The target, a bacterial acyl carrier protein: MPGPSTTPDAAARPAGTPDRASVQSRTGERDRVLSDVVAMITEVIGPDELVGIDIGDDTSFQEDLEVESIEFVALSEQLMARYGAEVDFVGWMASMELDEIIALTVGDLVDFVVAPA

The starting binder, a nanobody numbered sequentially along its chain: EVQLVESGGGLVRAGGSLRLSCAASLRTDDYIIYFAGWFRQDPGKEREFVAAISWDSGYTSYPDSVKGRFTISKDNARNAVYLQMNNLKPEDTAVYYCAVLTYNRRSGRLEKYWGQGTQVTVSS

Here is the predicted structure of the unmutated complex.
């Protein structure tokens, strides 16, 4: 019943401070997803093709990595296998206009993966 | 080039069913289909995403408005895409378009192709 449970401290319980833990967890999750995506790109393209290229959020798949369409298919299949059950890649990719696909960056992909469902 | 021809539209009462078909004609083996999908459009409005399927793995996606009522499927041998539409509602009335995202081996480019559209009318 509510009477004794209405202490002022109950509303701000330290055991229930998920905002700080949630922020740290999301930052760590994004870093992990970025690392996973970079590893997938490296596998698909080949490390020899990436000499001298630092992959980061602003890296464009077409402009910076020069991802050919066949390599993009391989990357898309790996992404769907890794994240597809929990992330709607099919809907996301199908809904993009062609100019959006051409302008896609690594950061856009990472943000899509970590976005709330 | 790739040509898409939709069929199967028509007039149906609310609660009824229709099956749409989309046949892709690929002039040469230069084209690889990556994704196929269905979209719909009322006059004067933007096209609305209805369903999509990844061509090799077969993963599907639907918006909440049709989830559980519509099913996309494919036949890779025939380069065909289907949309089974069940429990149709008057708000499903639209022109339905199929679309494919392809890779063209000759140009090295991604290309998106659209069908001509087929009318679906759901009467109360």
């Amino acid at each position: 019943m509510p009477g004794p449970s209405t202490t002022p401290d109950a509303a701000a319980r330290p055991a229930g401070t998920p905002d700080r833990a949630s922020v740290q967890s999301r930052t760590g999750e994004r870093d992990r997803v970025l690392s996973d995506v970079v590893a997938m790109i490296t596998e698909v393209i080949g490390p020899d093709e990436l000499v001298g290229i630092d992959i980061g959020d602003d890296t464009s798949f077409q402009e910076d990595l020069e991802v050919e369409s066949i390599e993009f298919v391989a990357l898309s299949e790996q992404l769907m296998a890794r994240y597809g059950a929990e992330v709607d890649f099919v809907g996301w990719m199908a809904s993009m206009e062609l100019d959006e696909i051409i302008a896609l960056t690594v950061g856009d992909l990472v943000d899509f993966v970590v976005a709330p469902a | 080039e790739v040509q898409l021809v939709e069929s199967g539209g028509g007039l149906v009462r609310a609660g009824g069913s229709l099956r749409l078909s989309c046949a892709a004609s690929l002039r040469t083996d230069d084209y690889i289909i990556y994704f196929a999908g269905w979209f719909r459009q009322d006059p004067g409005k933007e096209r609305e995403f209805v369903a999509a399927i990844s061509w090799d793995s077969g993963y599907t996606s639907y918006p909440d408005s049709v989830k559980g009522r519509f099913t996309i499927s494919k036949d890779n041998a025939r380069n065909a895409v289907y949309l089974q539409m069940n429990n149709l509602k008057p708000e499903d009335t639209a022109v339905y378009y199929c679309a494919v995202l392809t890779y063209n081996r000759r140009s090295g480019r991604l290309e998106k192709y659209w069908g001509q559209g087929t009318q679906v009318t759901v009467s109360s």

The site combined the target's helical residues, among them S69, V73, M80, V90, M93 and I101, with loop residues such as D88 and M96. All structures and binding effects described here were predicted, not measured. Each round mutated the incumbent, the best binder up to that point.

Round 1 made S61->T/L110->I. In CDR2, S61 had hydrogen-bonded to target D88 and touched V90, while L110 in CDR3 had rested on target S69. The predicted complex was far looser than the incumbent's, and no reliable pose emerged. Both replacements branch close to the backbone, which may have caused crowding.

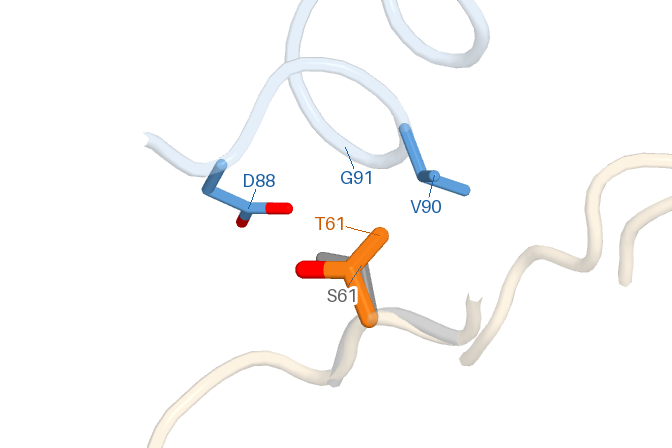
S61->T overlaid on the earlier pose near target D88, V90 and G91, with the old side chain gray, the new orange and the target blue. Only one of the repeated predictions is pictured each time, with dashes for its possible hydrogen bonds; a bond that most other predictions lack is treated as absent in the text.

Round 2 tried Y59->R/T60->V/K112->M. Y59 had packed against target M80, T60 had no regular partner, and K112 had hydrogen-bonded to the target backbone at A94 and M96. The combination was a large predicted loss and left the pose uncertain. Methionine cannot donate lysine's hydrogen bonds, and arginine probably suited M80 less than a ring did.

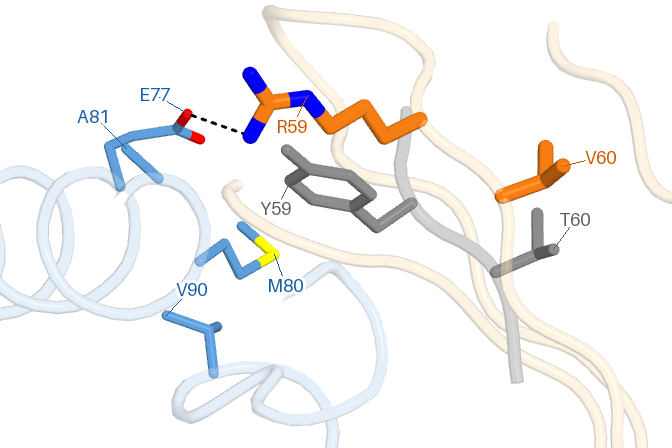
Y59->R/T60->V beside target E77, M80, A81 and V90.

In round 3 came Y34->F/S54->V. Y34 in CDR1 had lain on target S69 and V73, bonding to the S69 backbone, and S54 had grazed V90. The modelled binder held the target about as firmly, so the incumbent stayed. F34 kept only V73, but V54 met target M80 and V90, and framework F49 reached A94. New packing may have offset the lost bond.

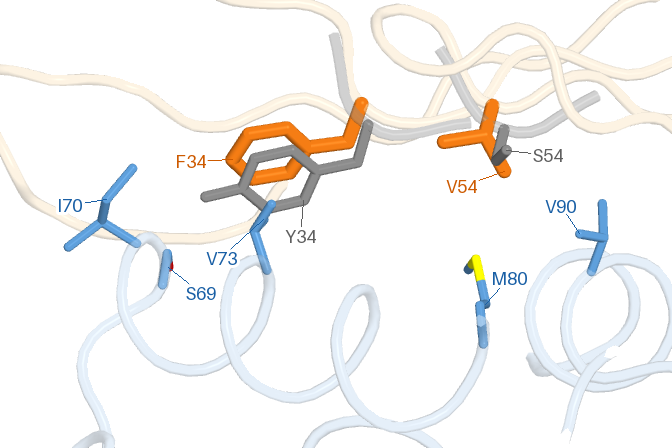
Y34->F/S54->V with target S69, I70, V73, M80 and V90.

Round 4 paired F35->Y/S61->D, altering the ring on target V90 and M93 and the serine bonded to D88. This binder was expected to bind far worse, and it could not be placed with confidence. Aspartate might repel D88, and the added hydroxyl might sit poorly among nonpolar side chains.

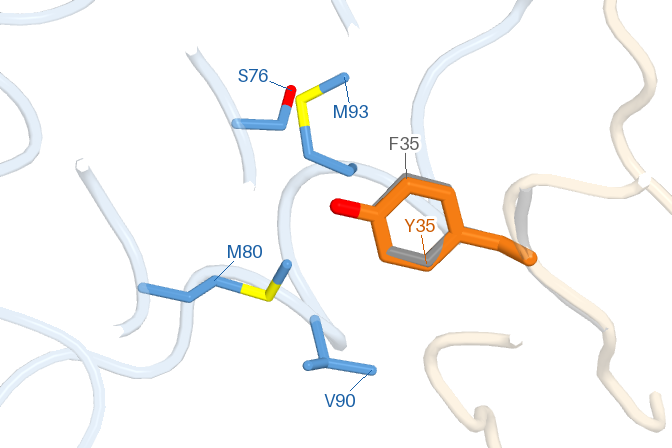
F35->Y on the earlier pose, near target S76, M80, V90 and M93.

Round 5 introduced Y103->L/L110->I/K112->L in CDR3, where the first two residues had touched target S69 and the lysine had bonded to target backbone. The complex was predicted to be much looser, with no dependable pose. Losing the lysine's bonds was one possible cause among the three changes.

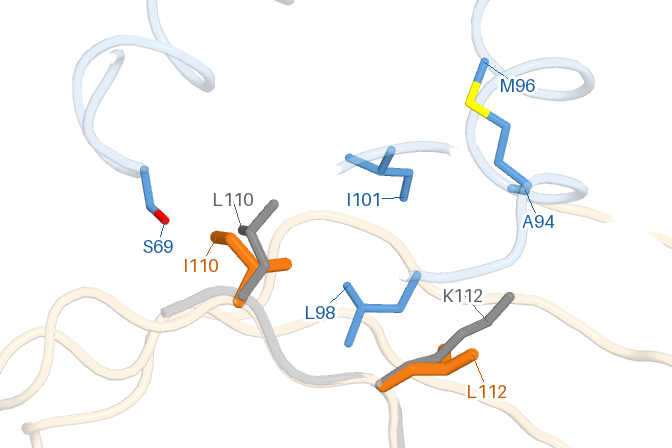
L110->I/K112->L on the earlier pose, near target S69, A94, M96, L98 and I101.

Round 6 made S61->T/L101->E/Y103->N, at positions that had engaged target D88 and V90, I101, and S69, respectively. The set was a heavy computed loss, again without a settled pose. A charge against the target's nonpolar I101 was a plausible liability.

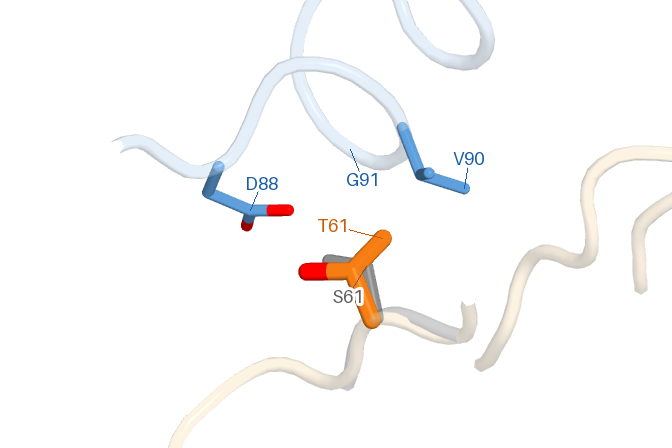
S61->T on the earlier pose, beside target D88, V90 and G91.

Round 7 tested F35->L/A52->W. F35 had covered target V90 and M93, and A52 had just reached V90 and A94. The binder was predicted to hold far less firmly, and its placement was unresolved. Tryptophan may have been too bulky for alanine's space.

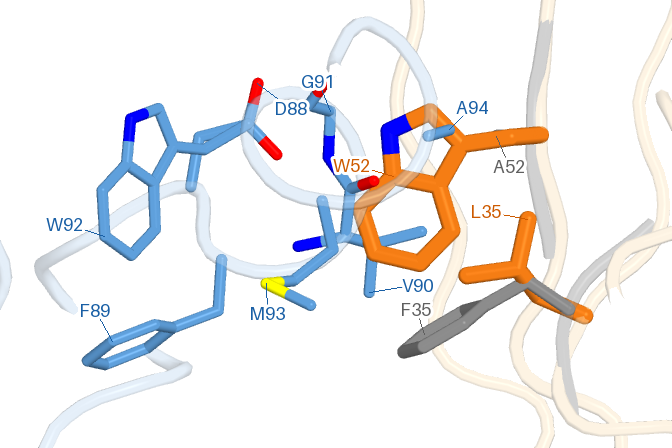
F35->L/A52->W on the earlier pose, against target residues D88 through A94.

Round 8 brought Y34->D/D56->S/R105->K. Of these, only Y34 had steady contacts, with target S69 and V73. The variant was expected to bind better and became the incumbent. D34 hydrogen-bonded to S69, S56 brushed target V73 and E77, and K105 stayed free, while framework F39 and F49 settled on target A94. Removing D56's negative charge near E77 may have helped, though no mutation was isolated.

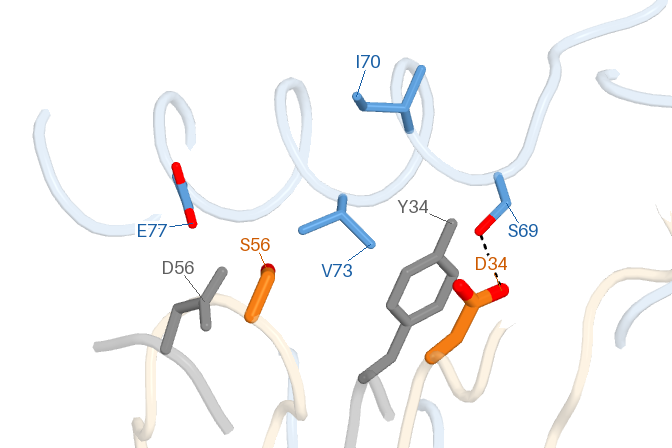
Y34->D/D56->S near target S69, I70, V73 and E77.

Round 9 applied T28->S/S54->L/Y103->L. T28 had no steady contact, S54 had skimmed target V90, and Y103 had packed on E68 and S69. The modelled complex was looser. L54 gained target V73 and V90, but L103 kept only E68, and the contacts of F35 with target F89 and F49 with A94 disappeared. Those losses perhaps outweighed the gain.

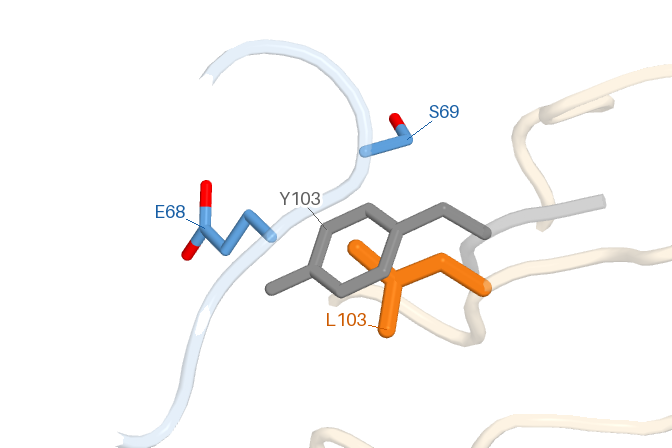
Y103->L beside target E68 and S69.

Round 10 made D34->G/Y103->L/E111->R. D34 had bonded to target S69, Y103 had lain on E68 and S69, and E111 had grazed L98. Together they were a predicted loss. L103 packed on target S69 and V73, and R111 still only grazed L98. G34 had no lasting contact, so the missing bond was a likely cost.

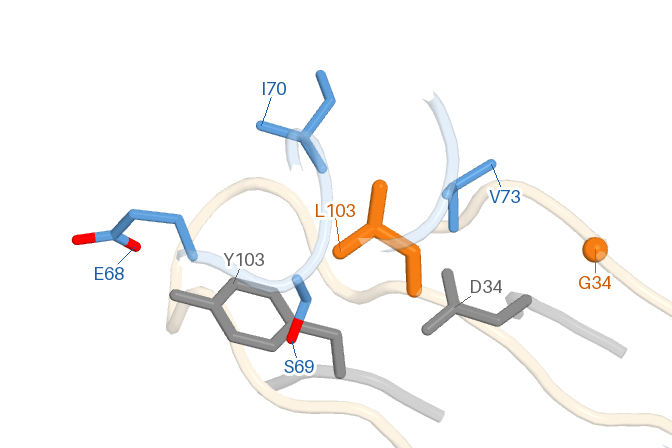
Y103->L/D34->G with target E68, S69, I70 and V73.

Round 11 combined D34->Y/F35->Y/S54->G. D34 had bonded to target S69, F35 had packed on F89, V90 and M93, and S54 had lightly touched V90. In the model the binder held much less firmly. Y34 returned to target S69, and G54 remained marginal. Y35 bonded to the target's M93 backbone and packed on M93 and A94 but left F89 and V90, apparently a poor trade.

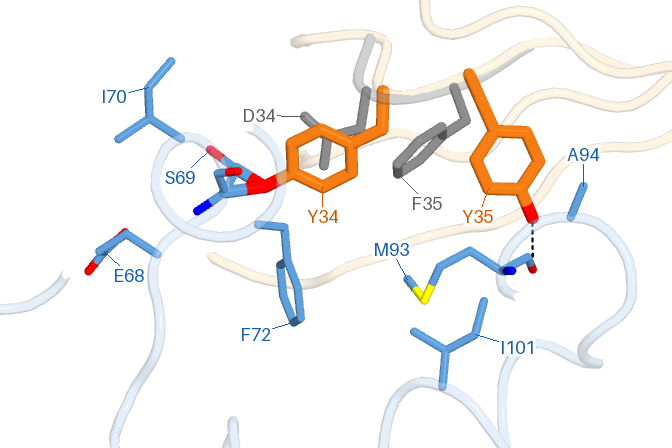
F35->Y/D34->Y with target S69, F72, M93, A94 and I101.

Round 12 tried D34->Y/S54->L, replacing the aspartate bonded to target S69 and the serine near V90. The variant was predicted to bind better and took over as incumbent. Y34 now lay on target F72, V73 and S76, bonding to S76 and the F72 backbone. L54 made only light contacts, but binder S57 gained a bond to E77 and S61 one to the G91 backbone. Although the binder lost some packing on F89, A94 and E68, the reseated tyrosine may have more than compensated.

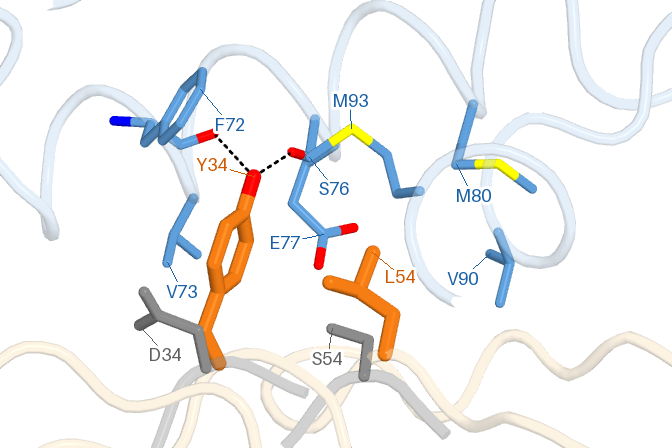
D34->Y/S54->L with target F72, V73, S76, E77, M80 and V90.

Round 13 made Y59->D/S61->I/E111->S. Y59 had covered target M80, S61 had engaged D88, V90 and G91, and E111 had brushed L98. The computed complex was far looser and had no trustworthy pose. Isoleucine lacks a hydroxyl for D88, and aspartate probably made a poor cover for M80.

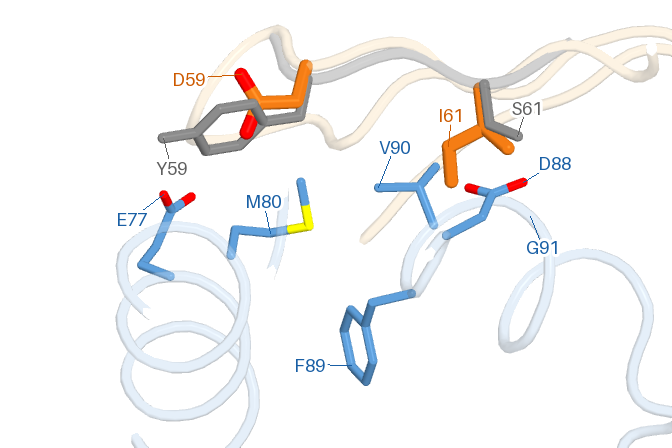
S61->I/Y59->D on the earlier pose, near target E77, M80, D88 and V90.

Round 14 introduced Y34->E/S57->Q/S61->K. Y34 had spanned target F72, V73 and S76, S57 had bonded to E77, and S61 to D88 and G91. This was a large predicted loss, with the pose in doubt. Although lysine complements D88 in charge, its length may not have fitted.

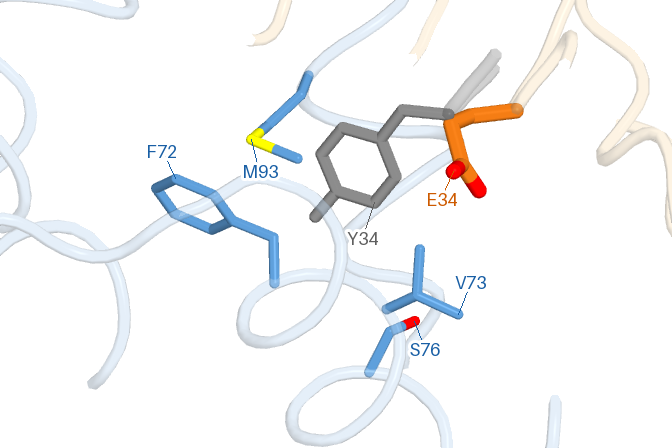
Y34->E near target F72, V73, S76 and M93.

Round 15 tested Y34->L/S56->G, removing the tyrosine on target F72, V73 and S76 and a serine by then bonded to E77. The binder was predicted to hold about as firmly, and the incumbent remained. L34 packed on target S69 and F72, while G56 had no steady partner. Binder I32 reached S69, L54 packed on V90, and F35 traded V90 for A94, perhaps balancing the lost bonds.

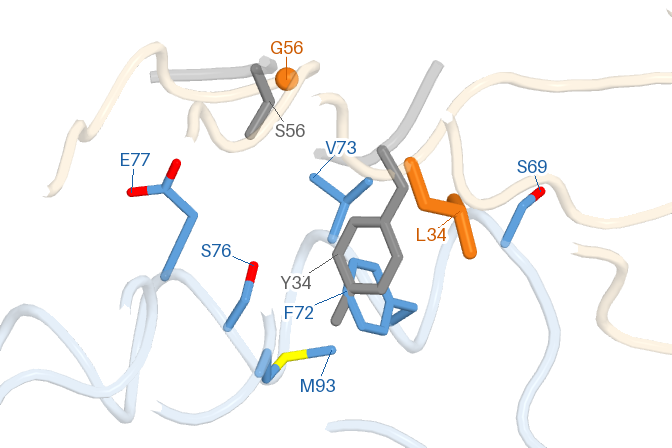
Y34->L/S56->G with target S69, F72, V73, S76 and E77.

Round 16 made Y103->L alone, at a residue resting on target S69. The variant was expected to bind far better and became the incumbent. L103 packed on both S69 and F72. The backbones of binder K105 and G108 bonded to target S69 and Q62, and F39 regained A94, though Y34 lost its bond to F72. The smaller side chain may have let CDR3 settle closer. The same mutation had appeared in three losing variants, so its benefit was probably masked by its companions or dependent on the surrounding sequence.

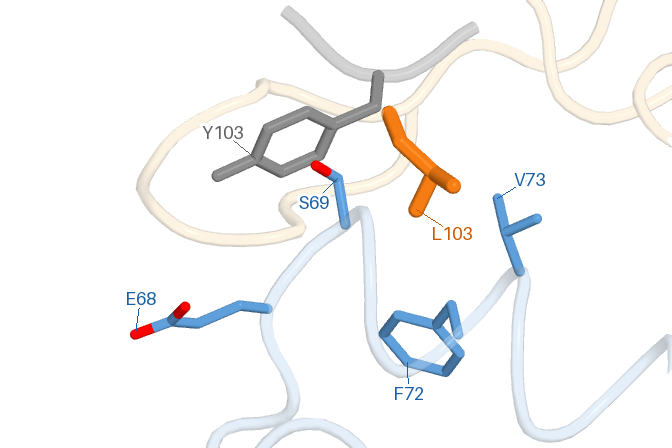
Y103->L with target E68, S69, F72 and V73.

Round 17 tried F35->Y/S61->H/L110->V. F35 had packed on target F89, V90 and M93, S61 on V90 while bonding to D88, and L110 on Q62, I101 and I102. The predicted complex was much looser, with no convincing pose. Valine may have fallen short of leucine's partners, and both other positions had changed only in losing variants.

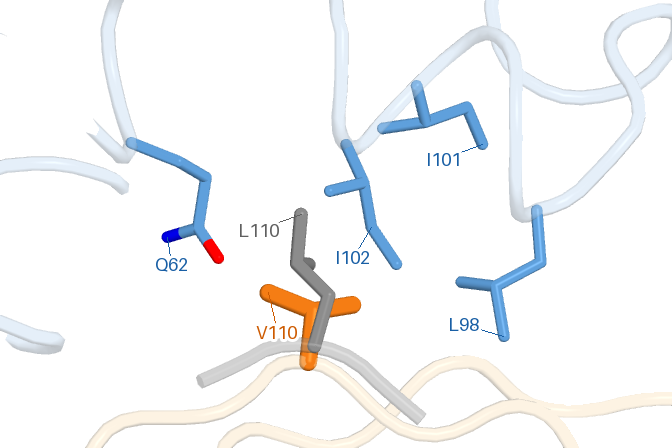
L110->V on the earlier pose, near target Q62, L98, I101 and I102.

The best design overall was that of round 16, which differed from the start by S54->L/D56->S/Y103->L/R105->K. It was predicted to bind far better than the start, with a confidently modelled interface.

Its sequence: EVQLVESGGGLVRAGGSLRLSCAASLRTDDYIIYFAGWFRQDPGKEREFVAAILWSSGYTSYPDSVKGRFTISKDNARNAVYLQMNNLKPEDTAVYYCAVLTLNKRSGRLEKYWGQGTQVTVSS

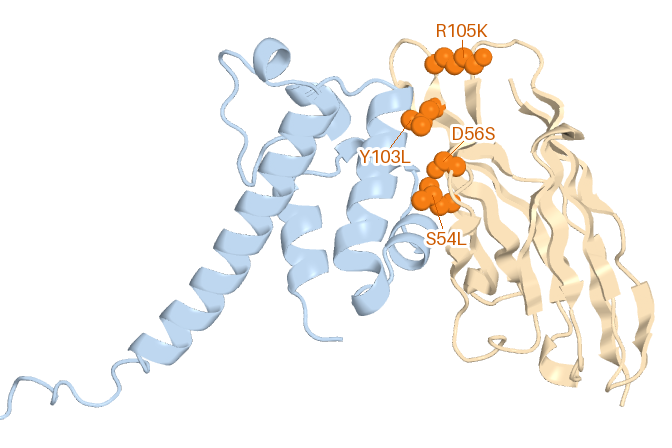
The final complex, target pale blue and binder pale orange, with side chains that differ from the start as orange spheres.

For this target, the predictions favored nonpolar packing edged with hydrogen bonds. The binder's F35 covered target F89, V90 and M93, its F39 and F49 met A94, and its Y59 covered M80. Its leucines at 54, 101 and 110 met target S76, I101 and the Q62/I101/I102 patch, respectively. Leucine at 103, against target S69 and F72, was the only substitution shown to help on its own. Tyrosine at 34 suited target F72, V73 and S76, although that position tolerated several chemistries. Serines at 56 and 61 served the target's acidic E77 and D88, and K112 bonded to its M96 backbone.

The predictions disfavored replacing F35, enlarging S61 or A52, putting charges at 59 or 101, placing beta-branched residues at 110, and making 112 nonpolar. Each of these was tried only alongside other mutations, so the individual penalties remained inferences.